Variants of a minibinder against a DUF6378 domain-containing protein

The target is a DUF6378 domain-containing protein from Acinetobacter, possibly a single domain of it: MSEIDNTLNERGARYGNYSDVASTTQQLMAIVECGANYEHLNAEQKTSLFMICNKIARAVNGDPQYFDNWRDIAGYATLAERACEVVETPKAIMEALRGGHE

The starting binder has 91 residues: SRKGLGKEGKKKAKKYRKEFKAGLKEIKAAIKEFEAELKELEAEIKDPESTKQYSDPAFMLSLLKKSFARNQKQLAEIRGFKAELLEMMKQ

Here is the predicted structure of the unmutated complex.
């Protein structure tokens, strides 16, 4: 039993087997990418979704009580929220005011 | 009919003024919300402790910086709306 084997076993218990995590991540992303409006997400939102899917995959194939996976999910969700393009409401207000005097 | 500065004309002008004031209030509120978000993002970007809790702090920092840049662009656009609305109200 080598130091490398102990390190790999500890990582496997915490993060899950690489093949299982990769397979779960790819299946989650396939479903996410089938969403009708997926291509309307911006780069930050798409990146955040991928990272969330990866952390889900680690949580369910590794130690579900490993706190960092859940903390990372919350972090990426917060970044996705901050990446929302919320200018649409002010823009709609301006368009209504510009055109409402036609 | 009784157009121009008559009673009907005064009611229309008052309605437009009310709508413009309501729109201006909403745009000012949006500006304040974006300014607060940018200040929070800037503080998080400058504080190493904000990202150290995550598995990949450098990657998380890069996403915070992208979010900051996007919010800056949105704020500039909304400030342009405010300036335009104020000009419309002078007319």
């Amino acid at each position: 039993m080598s130091e490398i084997d102990n390190t790999l076993n500890e990582r496997g218990a915490r993060y899950g087997n690489y093949s299982d995590v990769a397979s779960t991540t790819q299946q989650l992303m396939a479903i996410v990418e089938c969403g009708a409006n997926y291509e309307h997400l911006n780069a930050e939102q798409k990146t955040s979704l991928f990272m969330i899917c990866n952390k889900i995959a680690r949580a369910v194939n590794g130690d579900p009580q490993y706190f960092d996976n859940w903390r990372d999910i919350a972090g990426y969700a917060t970044l996705a929220e901050r990446a929302c393009e919320v200018v649409e409401t002010p823009k709609a207000i301006m368009e209504a005011l510009r055109g409402g005097h036609e | 009919s009784r157009k121009g500065l008559g009673k009907e004309g005064k009611k229309k002008a008052k309605k437009y003024r009310k709508e413009f004031k309501a729109g201006l209030k909403e745009i000012k509120a949006a500006i304040k919300e974006f300014e607060a978000e940018l200040k929070e993002l800037e503080a998080e970007i400058k504080d190493p402790e904000s990202t150290k809790q995550y598995s990949d702090p450098a990657f998380m920092l890069s996403l915070l910086k992208k979010s900051f840049a996007r919010n800056q662009k949105q704020l500039a656009e909304i400030r342009g709306f405010k300036a335009e609305l104020l000009e419309m109200m002078k007319q």

All structures and binding effects described here are computed predictions, not laboratory measurements.

Binder R70, in helix 3, forms salt bridges with target E44 and E85 and lies against target N42 and A83. Is the interaction likely to be reinforced by R70N?

Prediction: No, it is likely undermined, and the starting design stays. The variant has no reliable modelled position on the target. A short, neutral asparagine cannot pair charges with the two glutamates, which may be the cost in this version of the binder.

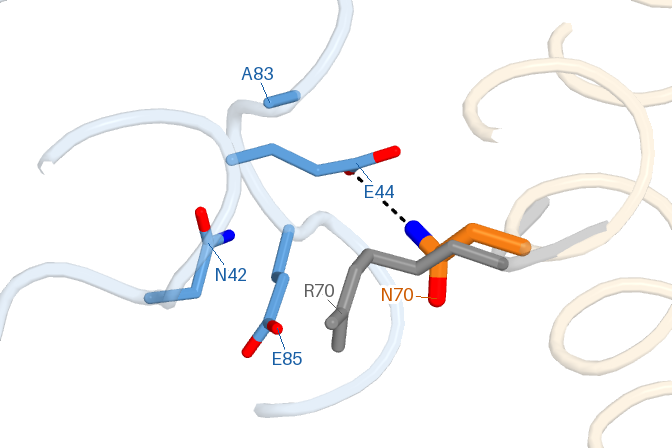
R70N beside target N42, E44, A83 and E85, with the old side chain gray, the new one orange and target residues blue. Here and below, any dashes link polar atoms that lie close in one sampled model; the description keeps to bonds found in a majority of the models.

Binder F20, in helix 1, rests on target L97 and H101. What happens to binding when the binder carries F20Q?

Prediction: Binding probably improves, and F20Q is carried forward. Q20 only grazes L97, but binder Y16 now lies against that leucine and hydrogen bonds to its backbone, while binder I27 reaches target P90. Binder N71 loses its hydrogen bond to the target R82 backbone, and binder M88 leaves target R98. Removing the ring may let its neighbors settle closer to the target.

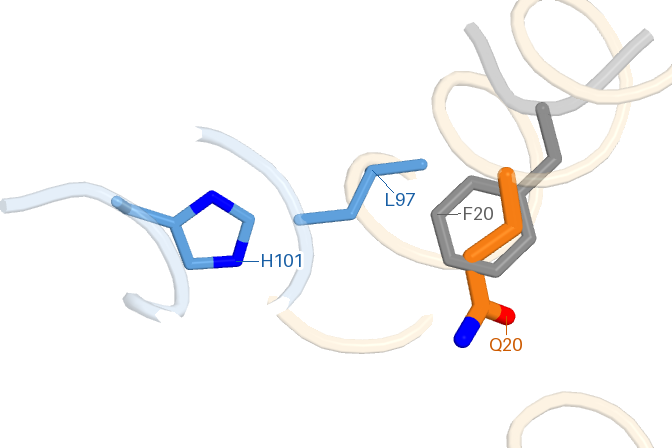
F20Q with target L97 and H101.

Binder E37, in helix 1, makes a salt bridge with target R82. Is the E37V variant expected to be a stronger binder?

Prediction: Yes, it is predicted to be stronger, and it becomes the best design so far. V37 presses against R82, and binder N71 regains its hydrogen bond, although binder L64, K66 and R70 lose contact with target L79, E44 and N42, respectively. Binder E40 and E44 already pair with R82, so covering the arginine's hydrocarbon stem may be worth more than a third negative charge.

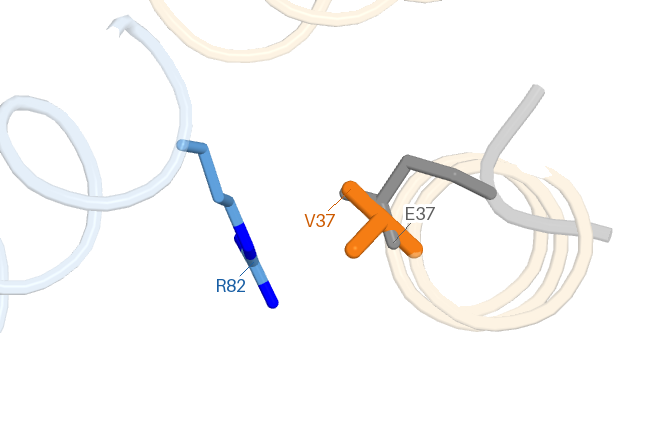
E37V with target R82.

Binder S67, in helix 3, lightly brushes target E44, L79 and R82. Could you say whether S67W is likely to hurt the interaction?

Prediction: Yes, it likely hurts a great deal, and the edit is dropped. No dependable bound arrangement emerges. Serine appears to occupy a narrow gap between the proteins, where tryptophan's double ring would not fit.

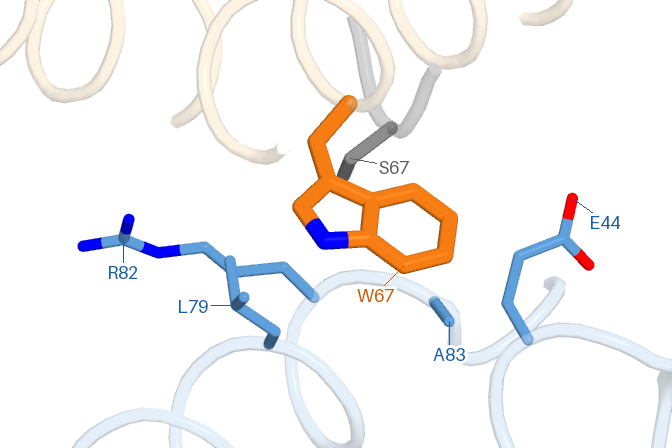
S67W among target E44, L79, R82 and A83.

Binder E19, in helix 1, makes only glancing contact with target L97. Is E19S likely to reinforce the interaction?

Prediction: No, it is likely left as is, and E19 stays. Serine skims L97 just as lightly, suggesting that neither side chain contributes much at this edge of the interface.

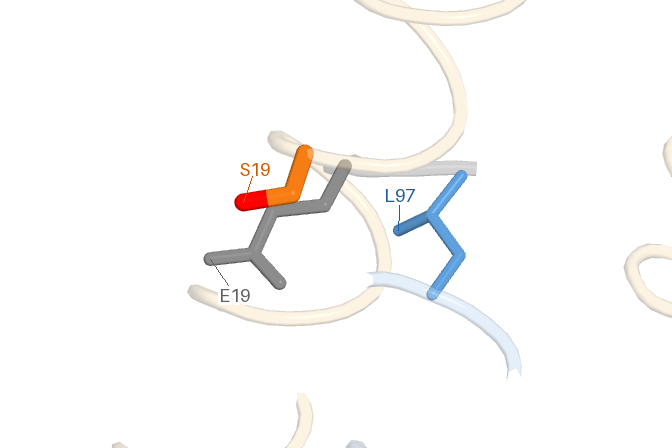
E19S with target L97.

Binder S67 still sits just within reach of target E44, L79 and R82. What happens to binding with S67Y?

Prediction: Binding probably deteriorates sharply, so serine remains. As with tryptophan, the binder cannot be placed with confidence. Two bulky rings with the same result support the inference that space is tight here.

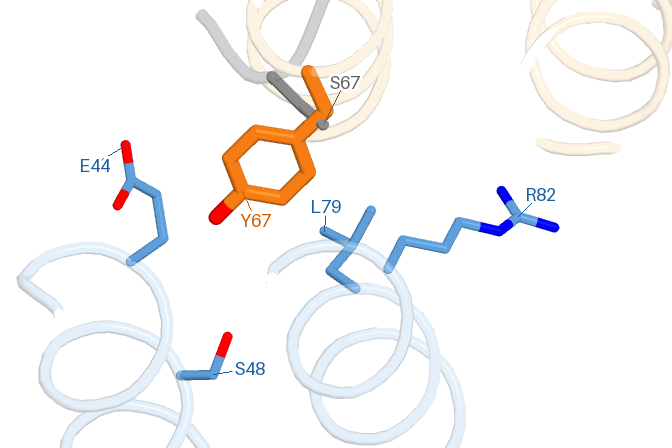
S67Y among target E44, S48, L79 and R82.

Binder F81, in helix 3, covers target P90, K91 and M94. Is the F81L variant predicted to bind more strongly?

Prediction: No, it should bind about as well, and F81 is retained. Leucine touches the same residues, so this patch seems to accept a nonpolar side chain without requiring an aromatic ring.

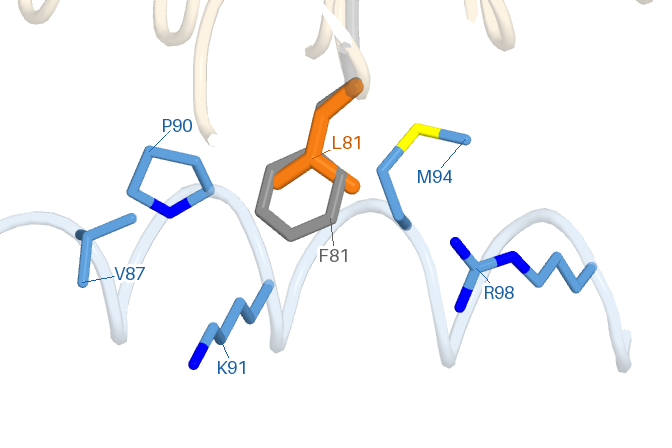
F81L with target V87, P90, K91, M94 and R98.

Binder Y54, in a loop, lies against target R71 and G75. Would you expect Y54L to hurt the interaction?

Prediction: Yes, it likely hurts badly, and Y54 stays. The modelled complex is too uncertain to assign new contacts. Glycine leaves a shallow spot on a helix, and a flat ring may cover both that spot and the nearby arginine better than a branched leucine can.

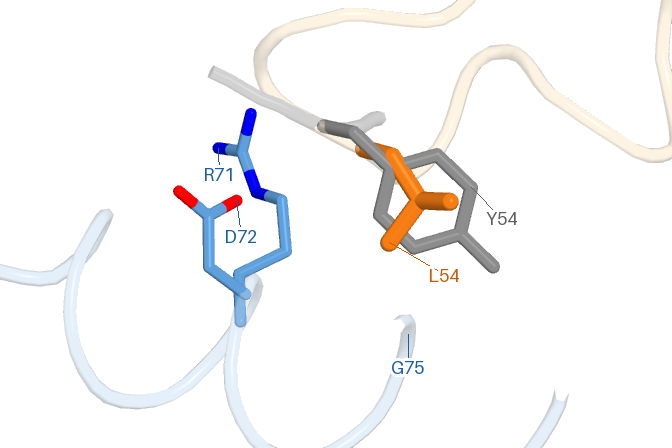
Y54L with target R71, D72 and G75.

Binder F34, in helix 1, leans on target V86. Is the interaction likely to be reinforced by F34T?

Prediction: Yes, it is likely reinforced, and F34T joins F20Q and E37V. T34 hardly reaches V86, but binder A30 now meets target P90, while binder Q74 contacts target E85 and hydrogen bonds to the V86 backbone. As at binder position 20, a large ring may have held the surrounding surfaces apart.

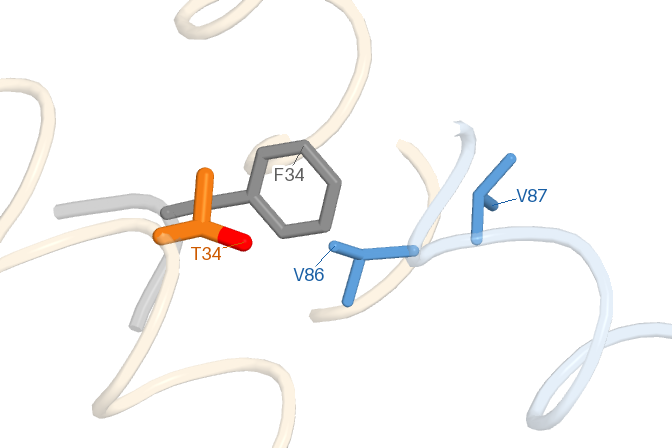
F34T with target V86 and V87.

Binder L41, in helix 1, touches target R82, while binder Q53, in the loop, lies against target R71 and hydrogen bonds to it. What happens to binding with L41M and Q53K together?

Prediction: Binding probably stays level, and neither edit is kept. Both new side chains touch the same arginines, but the hydrogen bond disappears, as do the contacts of binder A30 and Q74 with target P90 and E85. These losses do not explain the level result, and the two edits could be offsetting each other.

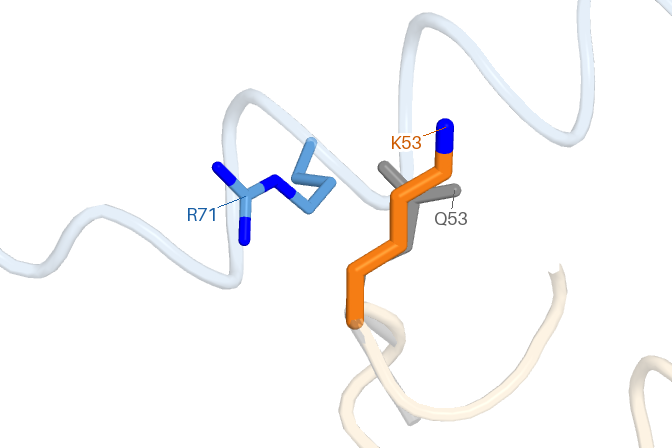
Q53K with target R71.

Binder Y16, in helix 1, contacts target L97, G100 and H101 and hydrogen bonds to the L97 backbone. Binder N71, in helix 3, hydrogen bonds to the target R82 backbone. Is the variant with Y16N and N71V likely to be a stronger binder?

Prediction: No, it is predicted to be far weaker, and both edits are dropped. N16 scarcely reaches H101, V71 only brushes R82, and both hydrogen bonds vanish. Binder Q20, A30 and Q74 also lose contact with target L97, P90 and E85, respectively. Losing these anchors plausibly loosens the fit, though the blame cannot be divided between the edits.

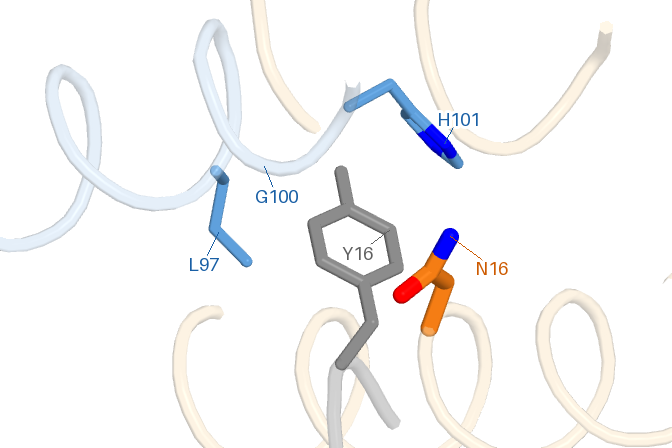
Y16N with target L97, G100 and H101.

Binder I27, in helix 1, sits against target P90 and M94. Could you tell whether I27V is likely to hurt the interaction?

Prediction: No, the interaction probably stays the same, and I27 remains. The shorter valine keeps P90 but loses M94, and binder Y16 and I78 slip away from target G100 and V86. Other binder residues also cover M94, which may make the trimming tolerable.

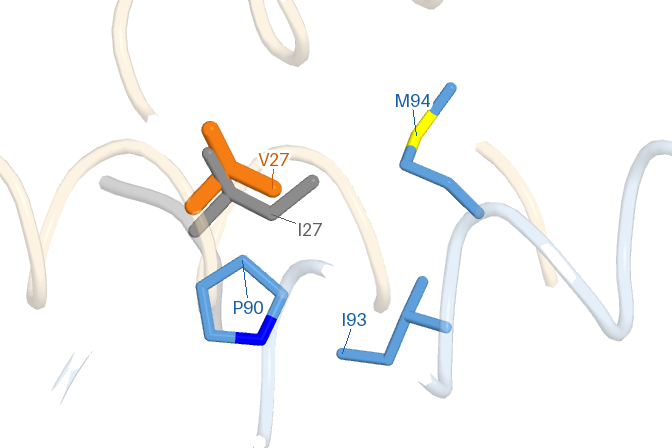
I27V with target P90, I93 and M94.

In helix 3, binder E77 touches target V87, and binder F81 covers target P90, K91 and M94. Are E77Q and F81Y together likely to reinforce the interaction?

Prediction: No, it is likely unchanged, so neither is adopted. Q77 still touches V87, and Y81 adds V87 to the old ring's contacts. Both edits largely preserve side-chain shape, which may be why little changes.

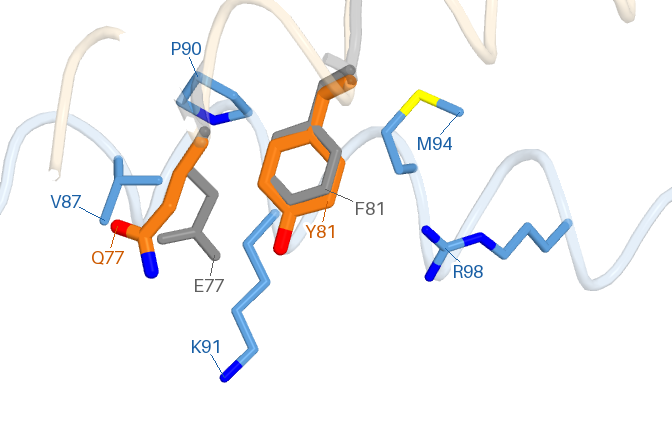
F81Y and E77Q with target V87, P90, K91, M94 and R98.

Binder L41 rests on target R82, and binder R70 forms salt bridges with target E44 and E85. What happens to binding when the best design so far carries L41V and R70N?

Prediction: Binding probably improves, and both edits are carried forward. V41 stays against R82, N70 trades the salt bridges for a hydrogen bond to target E44, and binder E33 gains contact with target V86. R70N alone is unfavorable in the starting design, so its effect seems to depend on its surroundings. L41V, the edits already kept, or both could account for the difference.

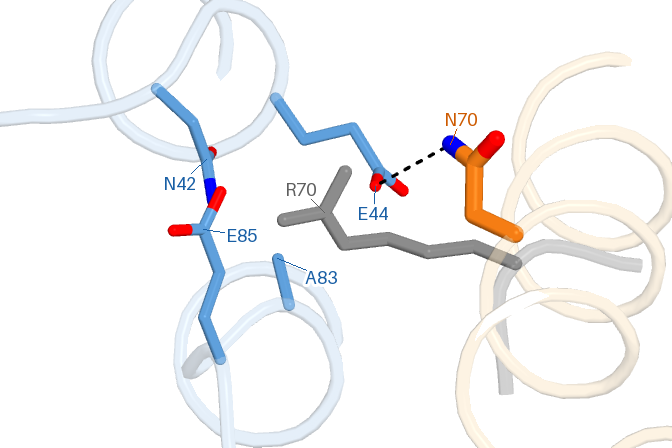
R70N with target N42, E44, A83 and E85.

Binder E77 touches target V87, and binder F81 now spans target V87, P90, K91 and M94. Is the variant with E77A and F81W expected to be a stronger binder?

Prediction: No, it is computed to be weaker, and neither edit is kept. W81 meets the same residues, but A77 barely reaches V87, and binder E33 and Q74 lose contact with target V86 and E85. The larger ring may nudge the helices apart, the alanine may leave a gap, or both.

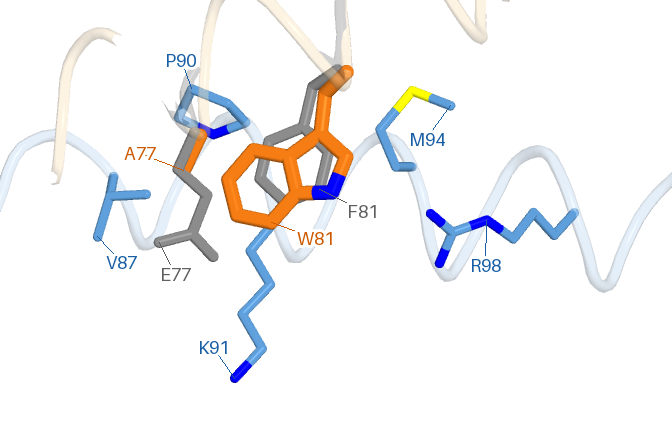
F81W and E77A with target V87, P90, K91, M94 and R98.

Binder S55, in the loop, hydrogen bonds to target K55 and D72, and its backbone also bonds to D72. Do you think S55D is likely to hurt the interaction?

Prediction: Yes, it likely hurts, and serine stays. D55 gains salt bridges with target K55 and R58 but puts a negative charge close to D72. Binder Y54 shifts from target R71 to D72, and binder M60 loses target G75. Repulsion and the disturbed fit probably outweigh the new charge pairs.

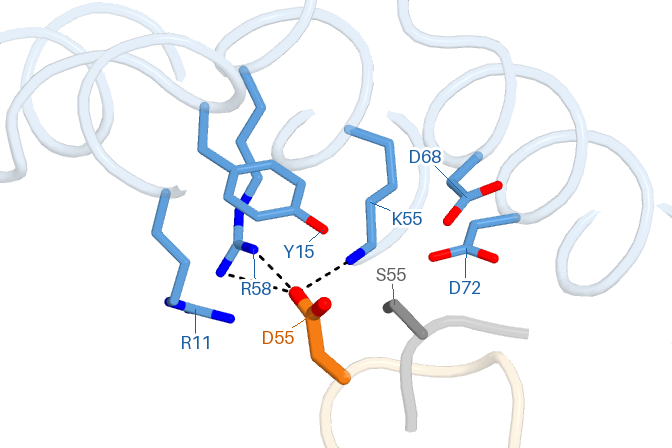
S55D with target R11, Y15, K55, R58, D68 and D72.

The best design overall carries F20Q, F34T, E37V, L41V and R70N. It has a confidently modelled interface and is predicted to bind far better than the start. Its sequence is: SRKGLGKEGKKKAKKYRKEQKAGLKEIKAAIKETEAVLKEVEAEIKDPESTKQYSDPAFMLSLLKKSFANNQKQLAEIRGFKAELLEMMKQ

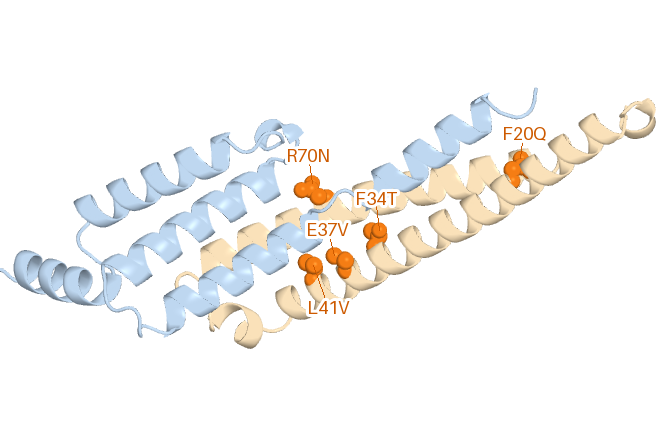
The whole final complex, with the target pale blue, the binder pale orange and side chains that differ from the start as orange spheres.

The predictions favor a binder that covers the target's stretch from V86 to L97 with nonpolar side chains at positions 27, 78, 81, 85 and 88, with some latitude in size at 27 and 81. Binder F59, M60 and L63 cover a second patch around target Y76 and L79. Binder Y16, N71 and Q74 add hydrogen bonds to the target backbone. Around target R82, the favored design combines valines at 37 and 41 with glutamates at 40 and 44, and in that setting a neutral N70 suits target E44.

The predictions also favor a flat ring at binder position 54, serine at 55 and 67, and smaller polar residues over phenylalanine at 20 and 34. They argue against bulky rings at 67, a negative charge at 55 beside target D72, removing the Y16 and N71 anchors together, and pairing alanine at 77 with tryptophan at 81.